# Designing an antibody against the neurocan Link domain

This site on the Link domain of mouse neurocan core protein poses a mixed chemical problem. Acidic and basic side chains lie among nonpolar groups and exposed backbone, so a binder must cover greasy surface while compensating polar groups for the water they lose.

Target sequence: GGEVFYVGPARRLTLAGARAQCQRQGAALASVGQLHLAWHEGLDQCDPGWLADGSVRYPIQTPRRRCGGPAPGVRTVYRFANRTGFPAPGARFDAYCFR

Starting antibody Fv: VH: EVQLVESGGGLVQPGGSLRLSCAASGFTFSSYYMNWVRQAPGKGLEWVSWILGNGKFKYYADSVKGRFTISRDNAKNSLSLQMNSLRDEDTAVYYCARRDLDYDDYALDVWGQGTTVTVSS VL: DIQMTQSPSSVSASVGDRVTITCRASQGYYNYLAWYQQKPGKAPKFLIYAASNLYSGVPSRFSGSGSGTDFTLTISSLQPEDFATYYCLQKYGFRYTFGGGTKVEIK

Here is the predicted structure of the unmutated complex.
Amino acid sequence: GGEVFYVGPARRLTLAGARAQCQRQGAALASVGQLHLAWHEGLDQCDPGWLADGSVRYPIQTPRRRCGGPAPGVRTVYRFANRTGFPAPGARFDAYCFR
Amino acid sequence: EVQLVESGGGLVQPGGSLRLSCAASGFTFSSYYMNWVRQAPGKGLEWVSWILGNGKFKYYADSVKGRFTISRDNAKNSLSLQMNSLRDEDTAVYYCARRDLDYDDYALDVWGQGTTVTVSS
Amino acid sequence: DIQMTQSPSSVSASVGDRVTITCRASQGYYNYLAWYQQKPGKAPKFLIYAASNLYSGVPSRFSGSGSGTDFTLTISSLQPEDFATYYCLQKYGFRYTFGGGTKVEIK
């Protein structure tokens, strides 16, 4: 099997930058399915990151006030008005990678 | 009630190997992420590694990646750290620590008393 | 990479003094911050979780505050048992990072 990991450089990444950063580390941006599998196994991170589909998400086992909303799951970022998990590709976030 | 007890520390030469163990009791071990944290003599605390409750996901500090392997045996309530290619800078007290399950926190709430590793020629 | 700058590195104080210790994180969006007390030869003792909440059994003279990148631990009236080294801990992504520590010494 593969592994999911998180990259958070001092400067955050555009979507294209996130793809390149994962490639530099011998990986690709993680898919939603890959992150969901890690979440199913117990991964719990309140740290948003780009995924391969262009969404920004974090895996949450326990609901928290600052992330994830009221339910467990691989949750979209919901901290900006009128936005739901798919920022413009030029926005900057960290990334989840898979290899 | 909740208790973590480390063992396996000792004196080892550079390039050598050592395996640390941590015995857990008083809680449902398999439900908790477990961690290793170390402290060099006279220095601050340094996080080393964590492992998911079911053992399938692990993460390491850059300083030990490729040399150390964290593992767990949930049937025996035991956490392990296999340390290979040891260096002088690995000399430290090694603590195992439990990740808090509190819903507002990722903190390390329960710690063992530590086991000492000395890497010296 | 995430750095935790803890200050001061040491403070000399008397019983009854108010002591303030700060941690500054190089990045702040995703972090949770905890505080620990450590006495020589002992494992760290958990004090504060999620920046401001006292762990069970911790005396009320301890308090935590802050958000984002700047966090403070305050001991409102220092007691003899409070002479120790204090560490902050941040989790960011998959990595835990401790501050460098603050030694609180008897004056």

Residues are numbered sequentially along each chain, not by an antibody convention. All structures and binding changes here are computed predictions rather than measurements. Each variant is made from, and compared with, the best design so far, called the reference.

## 1. What does heavy-chain Y103D do?

Y103D is predicted to leave binding about the same and is not kept. This CDR-H3 tyrosine has no stable contact, whereas aspartate rests against target R64 and hydrogen-bonds to it through its own backbone. Losses elsewhere, including the salt bridge from heavy-chain R99 to target D44, may offset that gain.

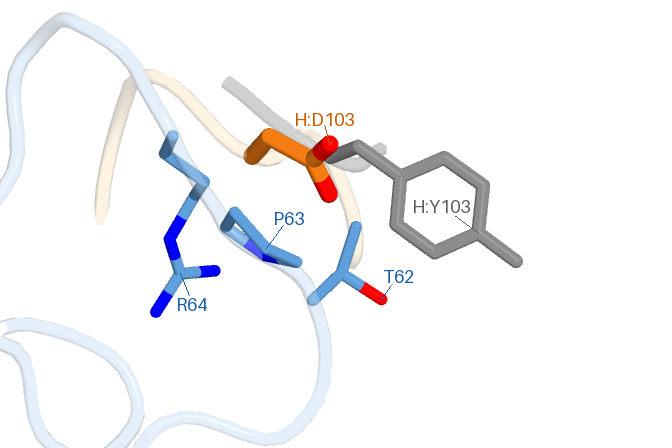
Heavy-chain Y103D, with the old side chain gray, the new one orange, and target T62, P63 and R64 blue. Only one of the repeated predictions is pictured each time, with dashes for its possible hydrogen bonds; the text goes by what most predictions agree on, which may be fewer bonds.

## 2. How does heavy-chain F57V + light-chain K91R + F94H fare?

This variant is predicted to bind far worse and is dropped. In the reference, F57 in CDR-H2 and F94 in CDR-L3 cover nonpolar surface around target L43, while light-chain K91 pairs with target D47. The variant cannot be placed reliably. Reduced hydrophobic coverage is plausible, but no mutation can be singled out.

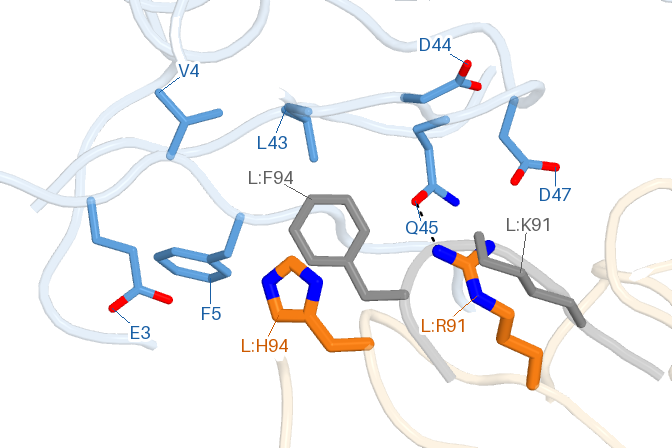
Light-chain F94H and K91R, with target residues including F5, L43, Q45 and D47.

## 3. Does light-chain N31W change binding?

Predicted binding is essentially unchanged, so the reference stays. The backbone of N31, in CDR-L1, hydrogen-bonds to target R66, which tryptophan only grazes. The large ring apparently finds little to cover in this setting.

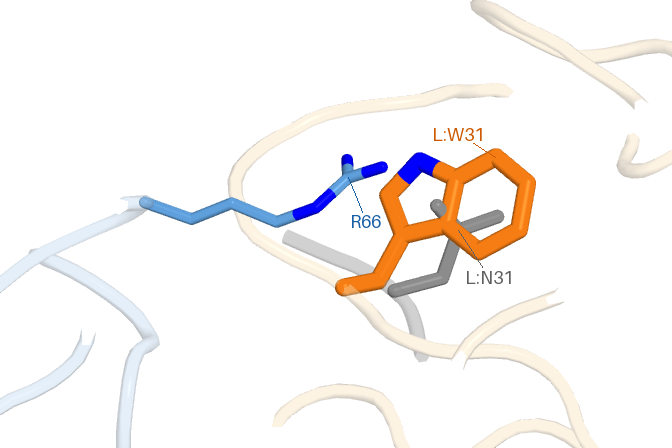
Light-chain N31W beside target R66.

## 4. What follows from heavy-chain L52Y?

With L52Y, the antibody is predicted to bind much worse, and leucine stays. This CDR-H2 leucine lies against target E41 and G42, while tyrosine yields no dependable arrangement. Glycine allows a close approach to the target backbone, which may leave too little room for a ring.

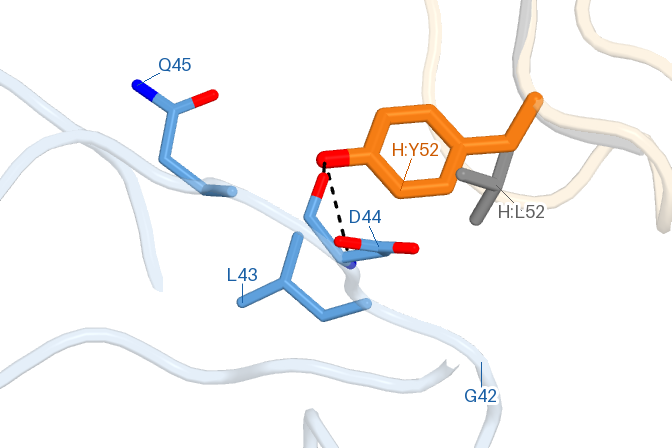
Heavy-chain L52Y with target G42, L43, D44 and Q45, the old binder overlaid on the new pose.

## 5. What about heavy-chain L52I + light-chain N31W + Y92K?

The combination is predicted to bind slightly better and becomes the reference. Heavy-chain I52 preserves the packing against target E41 and G42, and light-chain W31 trades a backbone hydrogen bond for packing against target C46 and R66. In CDR-L3, K92 turns a hydrogen bond to target D94 into a salt bridge, though it also nears the positive target R12. Charge pairing may help, but the gain belongs to the mutations together.

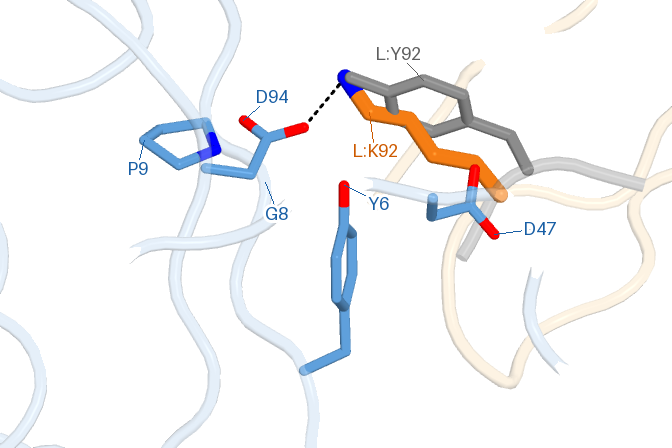
Light-chain Y92K with target Y6, G8, P9, D47 and D94.

## 6. How does light-chain W31H compare?

W31H is predicted to bind about equally well, so tryptophan remains. Histidine still lies against target C46 and exchanges contact with target R66 for hydrogen bonds to the target's C46 backbone and D47. Polar bonding and broad packing seem roughly interchangeable here.

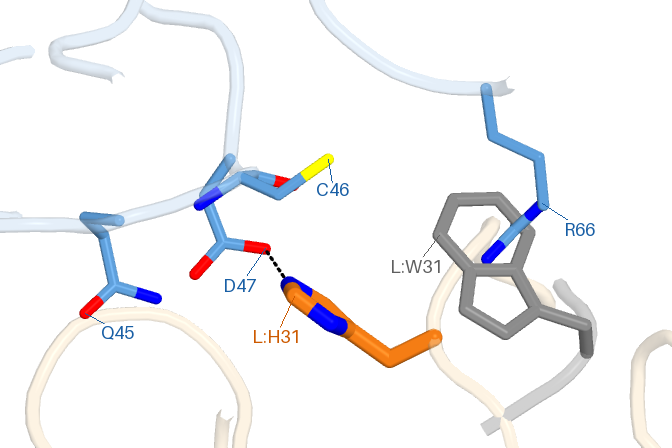
Light-chain W31H with target Q45, C46, D47 and R66, the old binder overlaid on the new pose.

## 7. What comes of heavy-chain I52H + light-chain Q27Y + W31Y?

Far worse binding is predicted, and the mutations are discarded. The old residues touch the target at E41 and G42, G8 and A10, and C46 and R66, respectively, but their replacements cannot be located with confidence. A ring at heavy-chain position 52 recalls L52Y, although either CDR-L1 mutation could contribute.

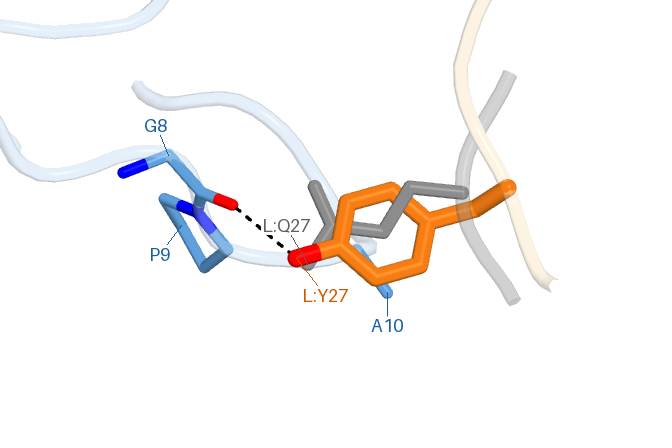
Light-chain Q27Y with target G8, P9 and A10.

## 8. What does heavy-chain Y106M + light-chain W31N + F94M do?

The variant is predicted to bind worse and is set aside. Y106 in CDR-H3 spans target D44, Q45, C46 and R64, whereas methionine makes no lasting contact. Light-chain M94 retains only target Y6 from the patch that phenylalanine covers, light-chain N31 merely brushes target R66, and the antibody shifts. Flat aromatic faces may brace this interface better than their replacements.

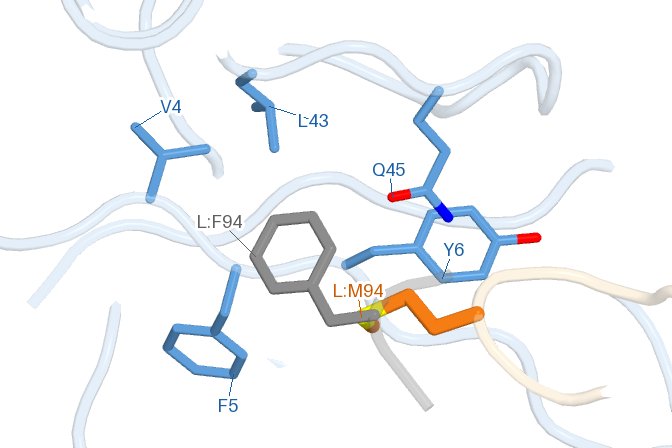
Light-chain F94M with target V4, F5, Y6, L43 and Q45.

## 9. What is the effect of light-chain F94Y?

F94Y is predicted to bind far worse, so phenylalanine stays. Its ring nestles among target F5, Y6, L43 and Q45, while tyrosine gives no trustworthy complex. The only addition is a hydroxyl, which may crowd the patch or be buried without a hydrogen-bond partner.

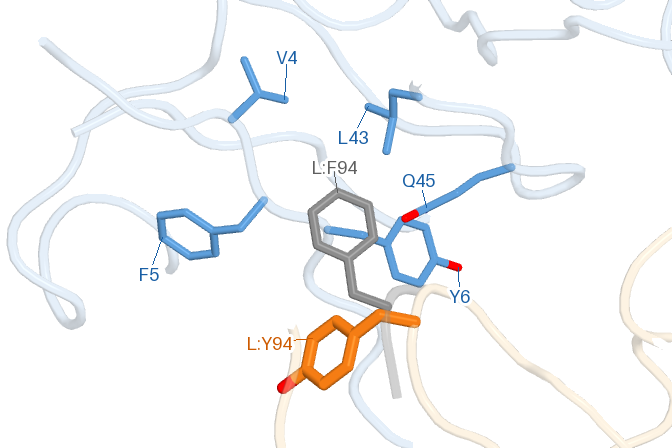
Light-chain F94Y with target V4, F5, Y6, L43 and Q45.

## 10. How does heavy-chain F57M fare?

Slightly better binding is predicted, and F57M enters the reference. Phenylalanine touches target V4 and L43, whereas methionine touches target A38 and L43. A flexible side chain that remains nonpolar may settle more easily against the helix carrying A38.

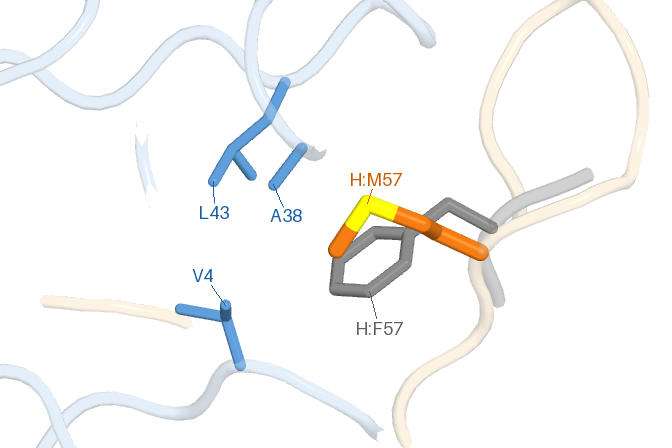
Heavy-chain F57M with target V4, A38 and L43.

## 11. What happens with light-chain W31H + Y32K + K92H?

This set is predicted to bind much worse and is not adopted. The antibody sits differently, with position 31 moving from target C46 and R66 to target G8, P9 and A10. Light-chain K32, replacing an unengaged tyrosine, pairs with target D47 but approaches the positive target R66. Light-chain H92 loses the salt bridge to target D94. Since W31H alone changes little, suspicion falls on the other mutations or the combination.

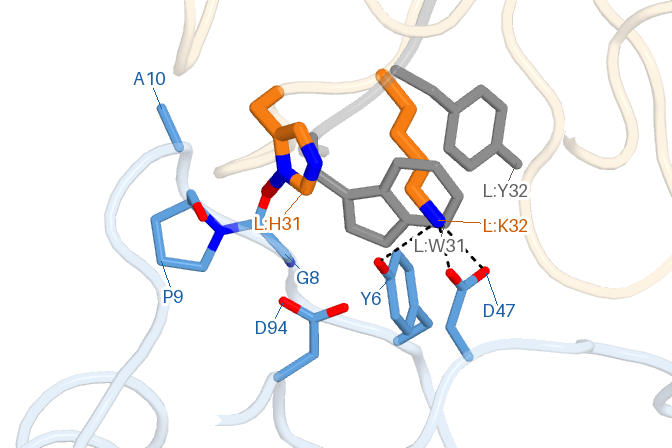
Light-chain W31H and Y32K with target residues including G8, P9, A10 and D47, the old binder overlaid on the new pose.

## 12. What about heavy-chain Y33H + D104W + light-chain K91L?

Together they are predicted to bind far worse, and none is kept. Y33 in CDR-H1 hydrogen-bonds to the backbone of target G42 and D44, but histidine reaches only G42. Heavy-chain W104 loses aspartate's faint contact with target R64 and R65. Light-chain L91 touches target Q45 without lysine's hydrogen bond. Lost polar bonding is a plausible shared cause.

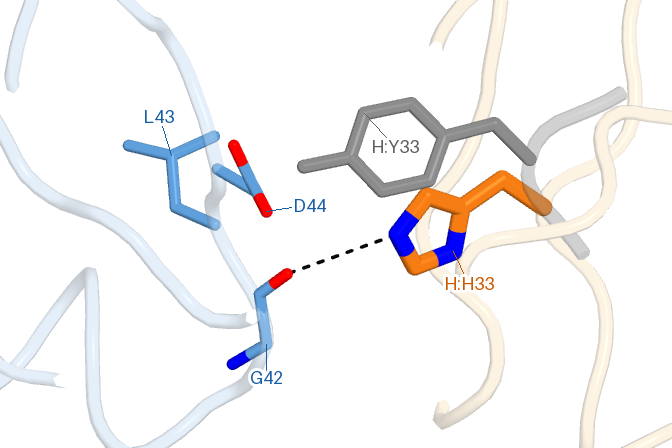
Heavy-chain Y33H with target G42, L43 and D44.

## 13. Does light-chain K91Y change binding?

K91Y is predicted to bind far worse, leaving the reference in place. Lysine hydrogen-bonds to target Q45 and, in some structures, pairs with target D47. No convincing placement emerges with tyrosine, suggesting that a bulky neutral ring cannot stand in for a slender positive side chain.

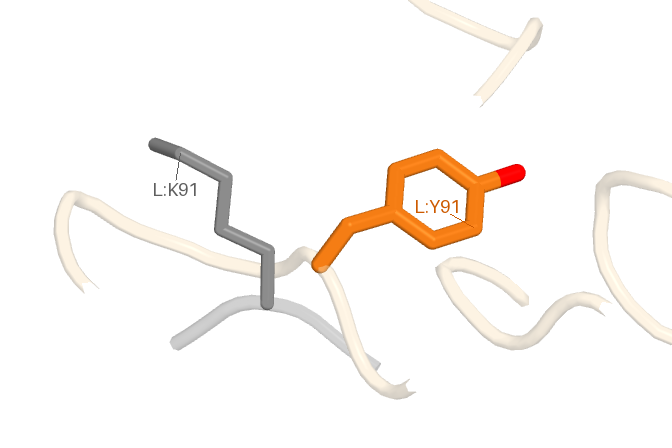
Light-chain K91Y, the old binder overlaid on the new pose, with no target residue near enough to draw.

## 14. What does heavy-chain L101R do?

The L101R variant is predicted to bind better and becomes the reference. This CDR-H3 leucine has no persistent contact, and arginine only skims target T62, so direct contacts do not explain the gain. Nearby, heavy-chain D104 gains a hydrogen bond to the backbone of target R65, and the heavy-chain D105 backbone gains one to target R64. Arginine may act by repositioning the loop.

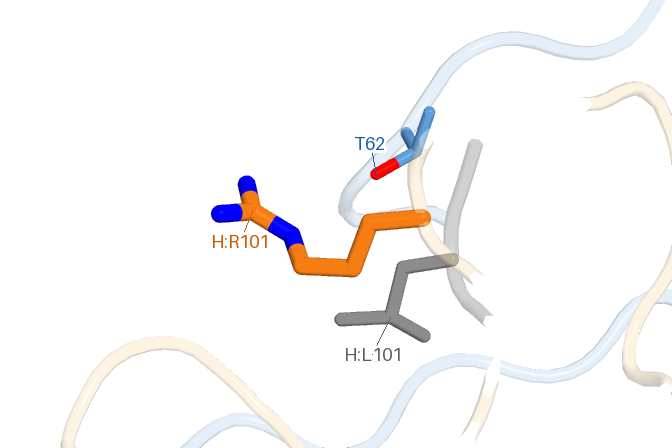
Heavy-chain L101R beside target T62.

## 15. How does heavy-chain N54T + light-chain Y32K + N53T compare?

Predicted binding stays about level, and the reference is retained. Heavy-chain T54 keeps a hydrogen bond to the backbone of target E41 but loses the one to its side chain. Light-chain K32 replaces glancing contacts with a salt bridge to target D47 and a hydrogen bond to the target C46 backbone. Position 53 in CDR-L2 stays unengaged. Heavy-chain K56 loses its salt bridge to target E41, so gains and losses may cancel.

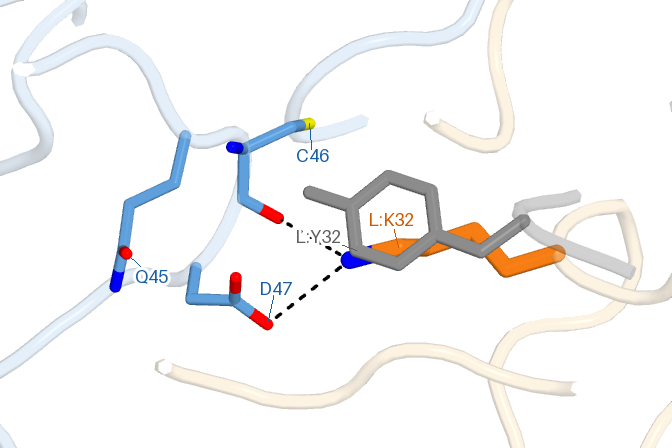
Light-chain Y32K with target Q45, C46 and D47.

## 16. What follows from heavy-chain Y103D + light-chain Y32K + K91Y?

The result is predicted to bind much worse and is dropped. In the reference, both tyrosines have little or no contact, while light-chain K91 bonds to target Q45 and D47. The new complex is too uncertain to interpret, but K91Y is the likeliest cause, given its effect alone.

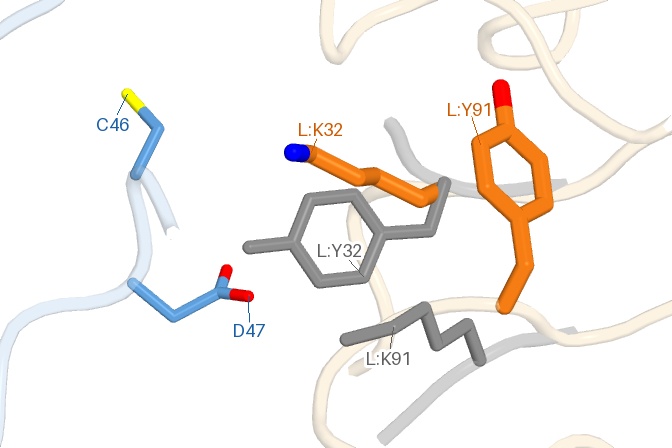
Light-chain Y32K and K91Y with target C46 and D47, the old binder overlaid on the new pose.

## 17. What comes of heavy-chain D104Y + light-chain Q27L + K92V?

This variant is predicted to bind worse and is not kept. Heavy-chain Y104 loses aspartate's contacts with target R64 and R65, while light-chain L27 touches target A10 just as glutamine does. Light-chain V92 gives up the salt bridge to target D94 and rests against target P9. Removing complementary charges may explain the decline, though their effects are not separated.

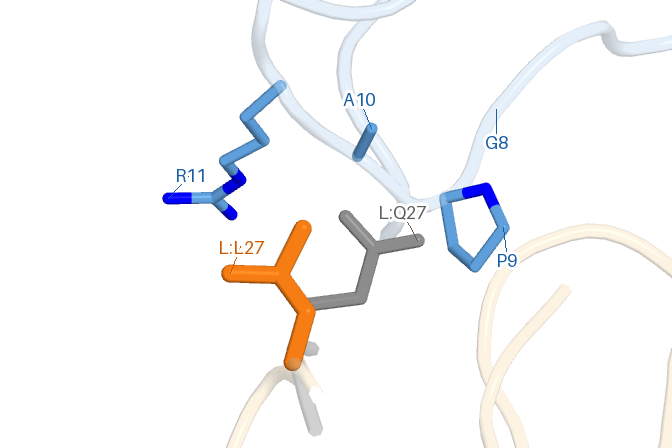
Light-chain Q27L with target G8, P9, A10 and R11.

## What this target wants from a binder

The best design is variant 14, carrying heavy-chain L52I + F57M + L101R and light-chain N31W + Y92K. It is predicted to bind far better than the starting antibody, with moderate confidence in its modelled interface.

Final sequence: VH: EVQLVESGGGLVQPGGSLRLSCAASGFTFSSYYMNWVRQAPGKGLEWVSWIIGNGKMKYYADSVKGRFTISRDNAKNSLSLQMNSLRDEDTAVYYCARRDRDYDDYALDVWGQGTTVTVSS VL: DIQMTQSPSSVSASVGDRVTITCRASQGYYWYLAWYQQKPGKAPKFLIYAASNLYSGVPSRFSGSGSGTDFTLTISSLQPEDFATYYCLQKKGFRYTFGGGTKVEIK

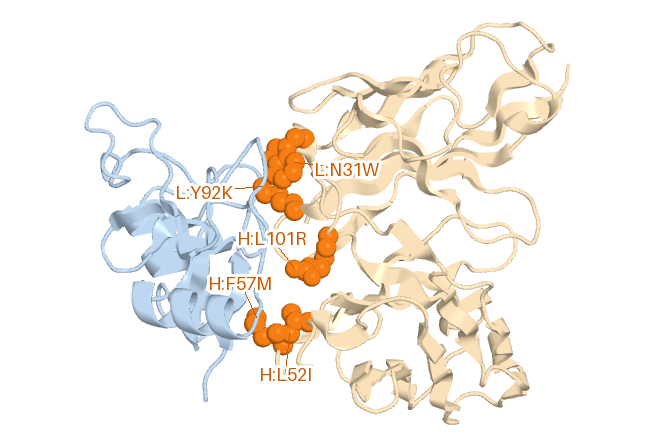
The whole final complex, with the target pale blue, the binder pale orange, and side chains that differ from the start as orange spheres.

The predictions favor closely fitted nonpolar side chains around target E41 to L43: phenylalanine at light-chain 94, isoleucine or leucine at heavy-chain 52, and methionine, narrowly over phenylalanine, at heavy-chain 57. Heavy-chain Y33 and Y106 combine packing with hydrogen bonds to the target backbone and appear worth keeping, though neither is tested alone.

Around this core, the favored design places light-chain K91 and K92 against target D47 and D94, and heavy-chain D104 beside target R64 and R65. Arginine is preferred to leucine at heavy-chain 101, perhaps for an indirect reason. Light-chain 31 is more permissive, accepting asparagine, tryptophan or histidine.

The clearest thing to avoid is tyrosine at heavy-chain 52, light-chain 91 or light-chain 94, since each alone is predicted to make binding far worse. Elsewhere, a new contact should be weighed against whatever the rest of the interface gives up.